Varying a minibinder against an XkdX family protein

The target is an XkdX family protein with this sequence: MDWFKCINNCFKWGCYTPDDVRKFVGYEKITAEQFKEITGEDFATPSEGTSGTTDGSIGSEQVN

The starting minibinder has this sequence: SLYERATEAIMKKYMSKLVKILFKGLAALEAKGAPASKHEHLEEVLVEAYNRLDAKLQALRKAGKSPAVIDRELKKVYIASKKILIREIRKALQ

This is the structural model for those sequences.
Amino acid sequence: MDWFKCINNCFKWGCYTPDDVRKFVGYEKITAEQFKEITGEDFATPSEGTSGTTDGSIGSEQVN
Amino acid sequence: SLYERATEAIMKKYMSKLVKILFKGLAALEAKGAPASKHEHLEEVLVEAYNRLDAKLQALRKAGKSPAVIDRELKKVYIASKKILIREIRKALQ
């Protein structure tokens, strides 16, 4: 099963966001290295797009 | 090439439709508090649909088929894949 090819193309086409792709690392279907190859973002970097709403709010963590 | 872009656009069209259906199913699972294994299973169903569409696309490209023929043949695979995805979403919500 080639999860990488599917996820890469779905991201390229705008069907998946980086957060959607991140879930596949959690499912162990792609590696953190493949995540970076697909999204251009470092997997170890926490969500930065919610920093303004995360300033002391625990709900800003994307632990789900 | 124009051919590769035109045939990729057809693949993108059918996959985008399947992903939209998947996300509606995932939203329903989340609202119900379903376990992560059900989300993962539905993603597997989508990847299986991708593999079927991609295998057909590659075979038709190799056979030199026109984009119109490719669209017609991928639509058949899409219709079958949509039925499977909807069935699996329904099962996951039970």

All structures and outcomes here are computed rather than measured, with each effect judged at a predicted binding interface.

The first candidate carries Tyr50→Lys in the binder's second helix, and my read of the prediction is a large loss in affinity. Tyr50 rests against the target's Lys5, Cys6 and Trp13 and hydrogen bonds to Asn9. With lysine, the binder cannot be placed reliably, perhaps because a flexible, positive side chain is a poor substitute for a ring beside Lys5. The starting design remains the template, the best design so far, on which each candidate is built.

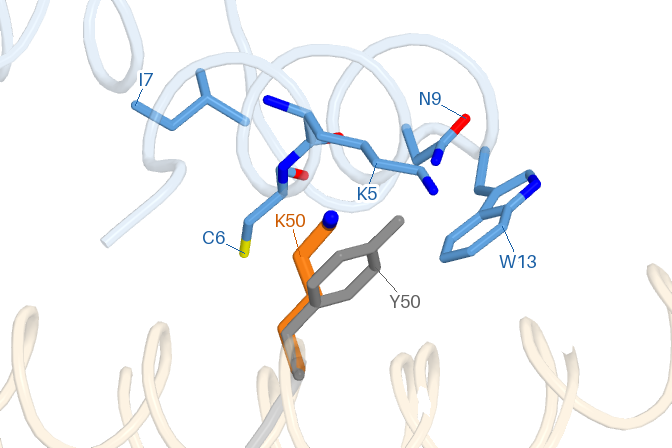
Tyr50→Lys is laid onto the earlier pose, with the old side chain gray, the new one orange, and target residues Lys5, Cys6, Ile7, Asn9 and Trp13 blue. Throughout, dashed lines are the polar contacts of just the one model drawn; the text goes by what most predictions agree on, which may be fewer bonds.

Predicted affinity after Glu40→Val, also in helix 2, improves. Glutamate lies against the target's Tyr27 and Lys29 and forms a salt bridge with the lysine. Valine keeps only Tyr27, and binder Val19 loses touch with target Tyr16. These losses do not explain the gain, though a small nonpolar group may suit the Tyr27 ring. Val40 joins the template.

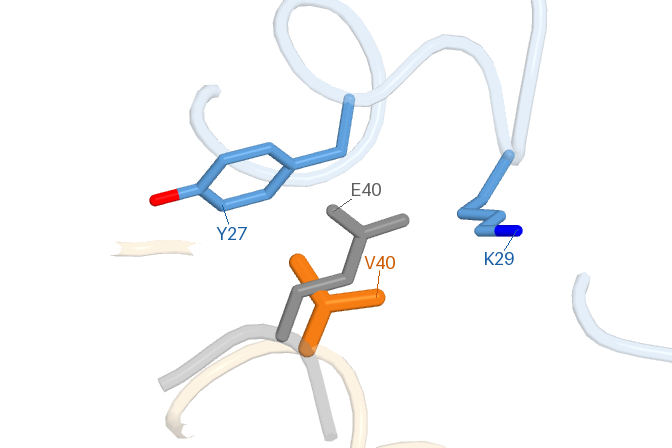
Glu40→Val is shown beside target Tyr27 and Lys29.

The modelled interface after Tyr50→Asn is plausibly less stable. Asparagine still meets target Cys6 but gives up Lys5, Trp13 and the hydrogen bond to Asn9. It is probably too short to span this patch, and the template keeps tyrosine.

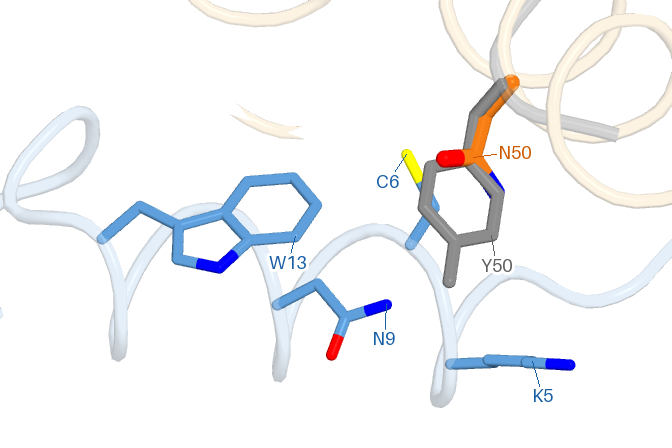
Tyr50→Asn is shown with target Lys5, Cys6, Asn9 and Trp13.

Together, Glu8→Gln and Val19→Tyr in helix 1 are predicted to underperform the template by a wide margin. Glu8 forms a salt bridge with target Lys12 and both touches and hydrogen bonds to Trp13, whereas neutral glutamine only grazes Asn9 and Trp13. Tyr19 keeps valine's contact with target Cys15, bonds to its backbone and reaches Tyr16, which binder Phe23 no longer touches. Either the lost charge pair or the added bulk could be responsible, and neither swap is kept.

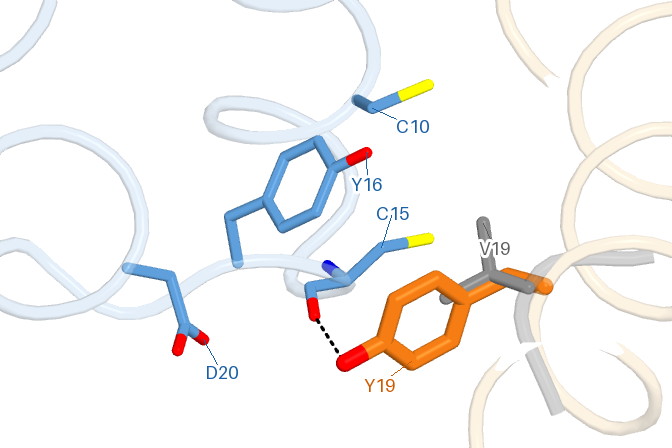
Val19→Tyr is shown near target Cys10, Cys15, Tyr16 and Asp20.

The predicted grip of the Tyr50→His candidate tightens. Histidine lets go of target Trp13 but preserves the contacts with Lys5 and Cys6 and the hydrogen bond to Asn9, while binder Asp54 now nestles against Lys5. Taken with lysine and asparagine, this suggests that the site favors a ring able to hydrogen bond, and that reaching Trp13 from here is dispensable. His50 is carried forward.

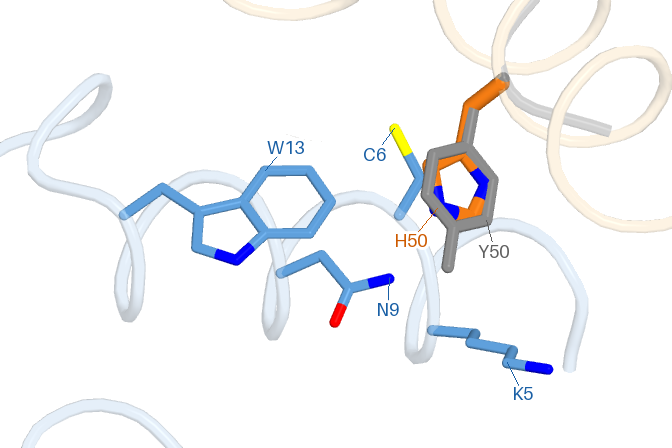
Tyr50→His is shown with target Lys5, Cys6, Asn9 and Trp13.

My read on Met11→Arg, in helix 1, is a large loss in predicted affinity. Methionine lies against target Trp13, whereas arginine bonds to that residue's backbone and the binder adopts a different pose. A charged group seems a poor replacement for nonpolar cover on the tryptophan, so Met11 stays.

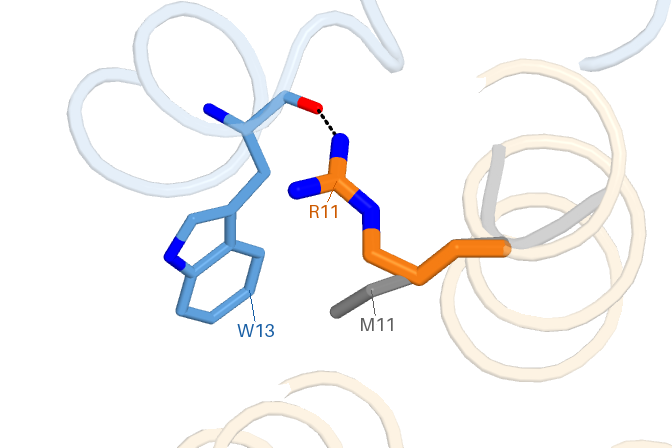
Met11→Arg is shown by target Trp13, with the old binder laid onto the new pose.

Computed affinity after Ala80→Ser is essentially unchanged. Neither residue makes lasting contact with the target from this spot in helix 3, so the added hydroxyl has no partner there. The template keeps alanine.

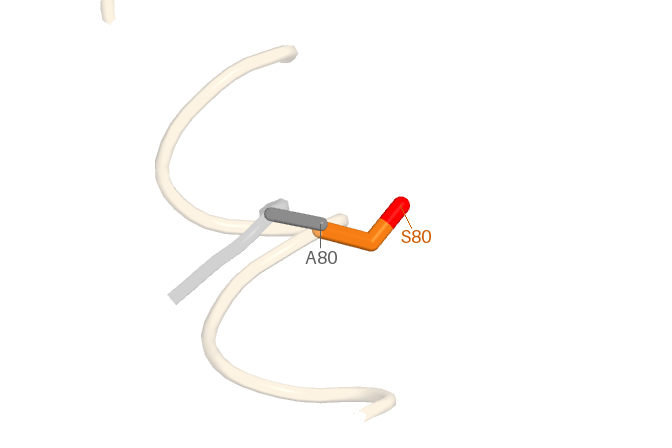
Ala80→Ser is shown with no target residue close enough to draw.

With Phe23→Lys in helix 1, the modelled interface is plausibly as stable as before. Lysine retains phenylalanine's contact with target Tyr16, adding a hydrogen bond to the Cys15 backbone and a salt bridge with Asp20. The cost of ordering a flexible side chain and stripping away its water may cancel those gains. The swap is not kept.

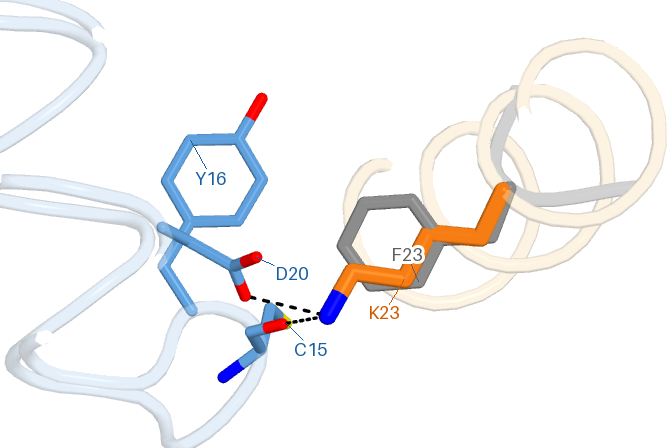
Phe23→Lys is shown with target Cys15, Tyr16 and Asp20.

Asn51→Leu, in helix 2, roughly matches the template in the predictions. Asparagine only brushes target Asp2 and leucine finds no steady partner, so there seems little to lose. Binder Asp54 also stops packing against target Lys5, at no evident cost. The template is unchanged.

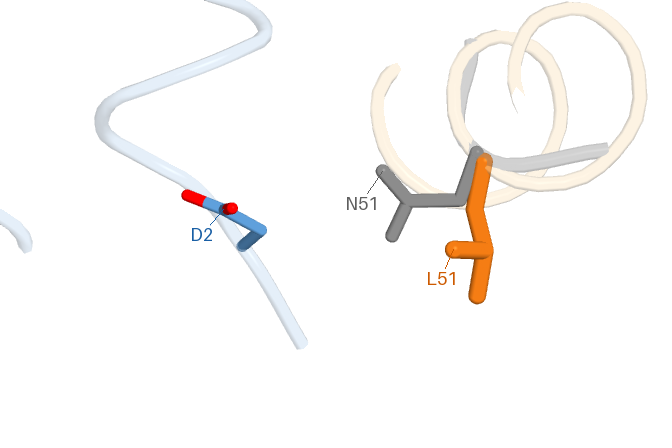
Asn51→Leu is shown near target Asp2.

The expected grip of the Ala63→Lys candidate neither tightens nor loosens appreciably. This part of helix 2 has no persistent contact with the target with either side chain, and the swap is set aside.

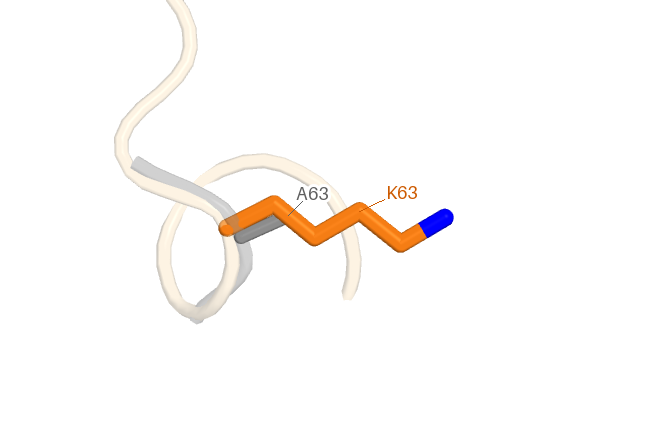
Ala63→Lys is shown with no target residue within drawing range.

For Glu43→Met in helix 2, I read the prediction as a probable loss in affinity. Both side chains sit against the target's Trp3 and Phe24, but methionine trades a hydrogen bond to Tyr16 for contact with Tyr27. Binder Asp54 also loses its packing against target Lys5. The extra nonpolar contact apparently does not repay these losses, so methionine is dropped.

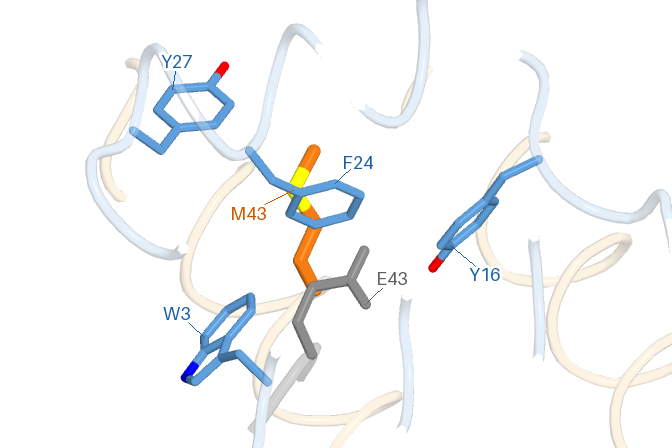
Glu43→Met is shown among target Trp3, Tyr16, Phe24 and Tyr27.

Predicted affinity after the paired swaps Glu43→Tyr and Asn51→Asp improves. Tyr43 gives up the bond to target Tyr16 and meets Trp3, Phe24 and Tyr27, just as methionine does, although a rigid ring may fit these aromatics better. Where Asn51 only skims target Asp2, Asp51 hydrogen bonds to the backbone of Met1 and Asp2 and leans on Met1. A carboxylate is a natural partner for exposed backbone NH groups. Neither swap is tested alone, so the credit belongs to the pair, and both enter the template.

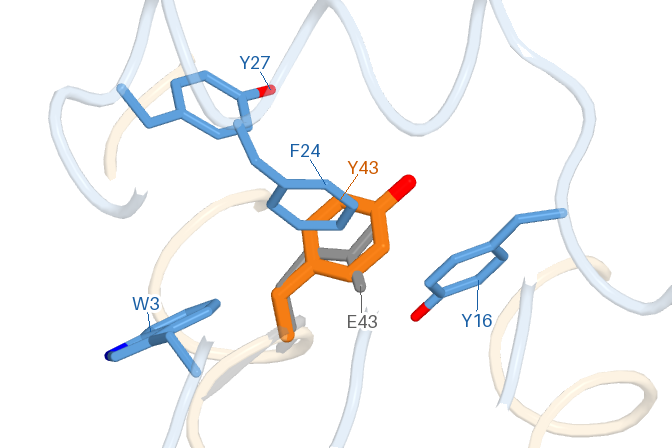
Glu43→Tyr is shown among target Trp3, Tyr16, Phe24 and Tyr27.

After Glu48→Leu in helix 2, the computed interface is about as stable as before. Both residues touch target Met1, which suggests that this contact needs some carbon surface but not the charge. Glu48 stays.

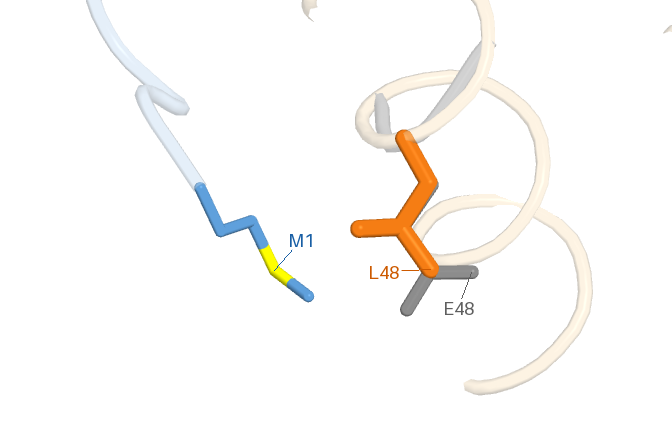
Glu48→Leu is shown beside target Met1.

Phe23→Lys, now made alongside Tyr43 and Asp51, is again predicted to roughly match the template. Lysine bonds to the target's Cys15 backbone and pairs with Asp20, but this time it gives up phenylalanine's contact with Tyr16. The exchange looks about even, and Phe23 remains.

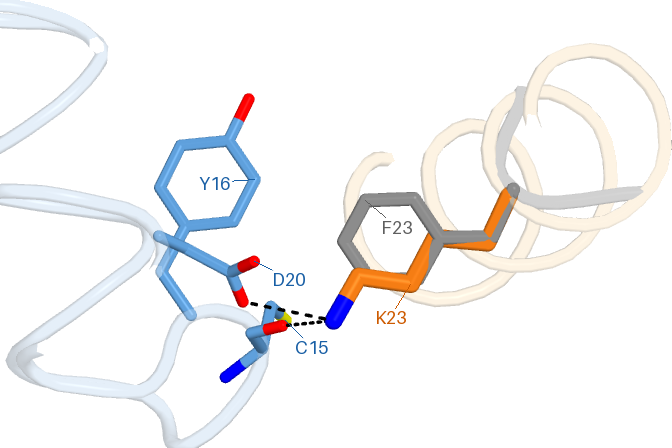
Phe23→Lys is shown near target Cys15, Tyr16 and Asp20.

The modelled grip with Glu44→Ile, in helix 2, is much the same. Isoleucine preserves the contacts with target Met1 and Trp3 but cannot form glutamate's salt bridge with Lys29. That bridge may be worth little, or nonpolar packing may make up for it. The template keeps Glu44.

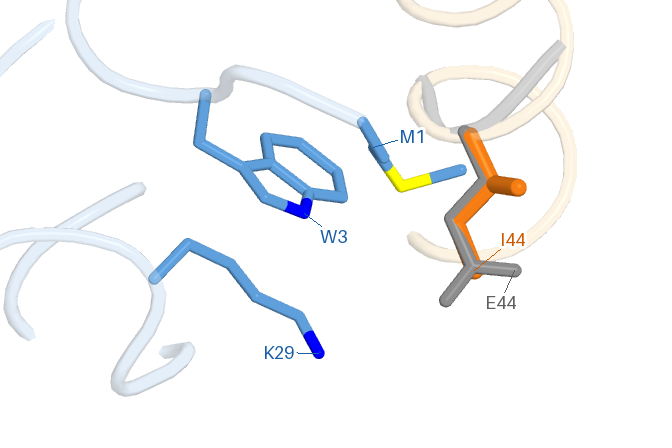
Glu44→Ile is shown with target Met1, Trp3 and Lys29.

My read on Asp51→Glu is probably no real difference in predicted affinity. The longer acid still touches target Met1 and bonds to the Asp2 backbone. The bond to the Met1 backbone goes, as does the packing of binder Asp54 against target Lys5, so neither seems essential. Asp51 is retained.

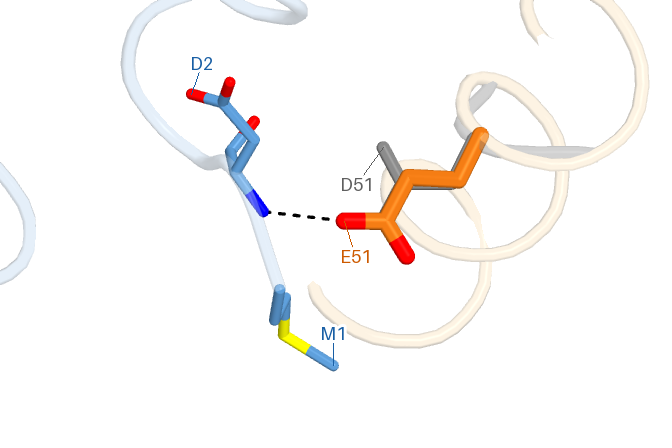
Asp51→Glu is shown beside target Met1 and Asp2.

Expected affinity after Phe23→Met is about unchanged. Methionine takes over the contact with target Tyr16, which binder Tyr43 now touches too. An aromatic ring appears unnecessary at position 23, but with no clear gain the template stays as it is.

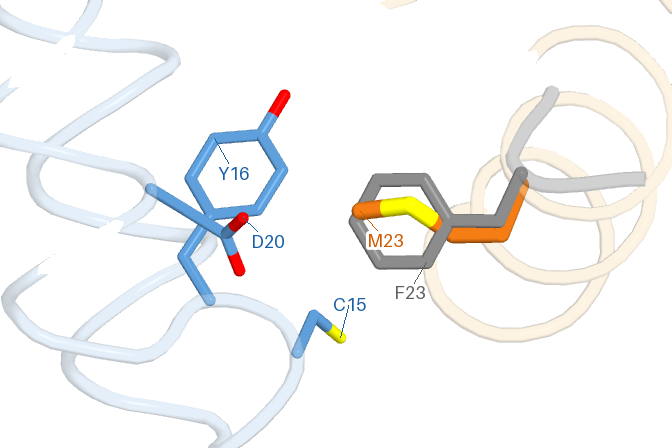
Phe23→Met is shown with target Cys15, Tyr16 and Asp20.

The best design overall carries Glu40→Val, Glu43→Tyr, Tyr50→His and Asn51→Asp. It has a confidently modelled interface and is predicted to be far better than the start.

Its sequence is: SLYERATEAIMKKYMSKLVKILFKGLAALEAKGAPASKHVHLYEVLVEAHDRLDAKLQALRKAGKSPAVIDRELKKVYIASKKILIREIRKALQ

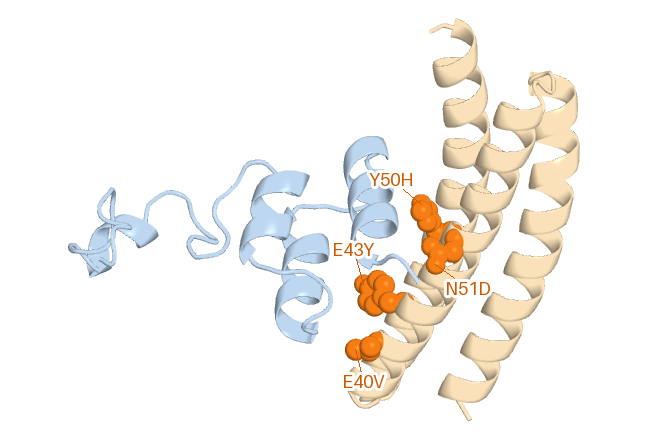
The final complex is shown with the target pale blue, the binder pale orange, and the side chains that differ from the start as orange spheres.

Against this target, the predictions favor a binder whose second helix offers a small nonpolar residue at 40 for target Tyr27 and a compact, hydrogen-bonding ring at 50 for Lys5, Cys6 and Asn9. They also favor, as a pair, tyrosine at 43 among the target's Trp3, Phe24 and Tyr27 and an acid at 51 by its N-terminal backbone. In helix 1, the favored designs keep Glu8 paired with target Lys12 and nonpolar Met11 against Trp13. The binder's Lys12, Met15, Val47 and Asp54 also line the interface, though their alternatives are untested.

The predictions disfavor lysine or asparagine at binder position 50, arginine at 11, methionine at 43, and Gln8 combined with Tyr19. Positions 23, 44 and 48 tolerate the swaps tried, as do 63 and 80 outside the interface. An added salt bridge or hydrogen bond does not by itself promise higher predicted affinity, so weigh each new contact against what it replaces.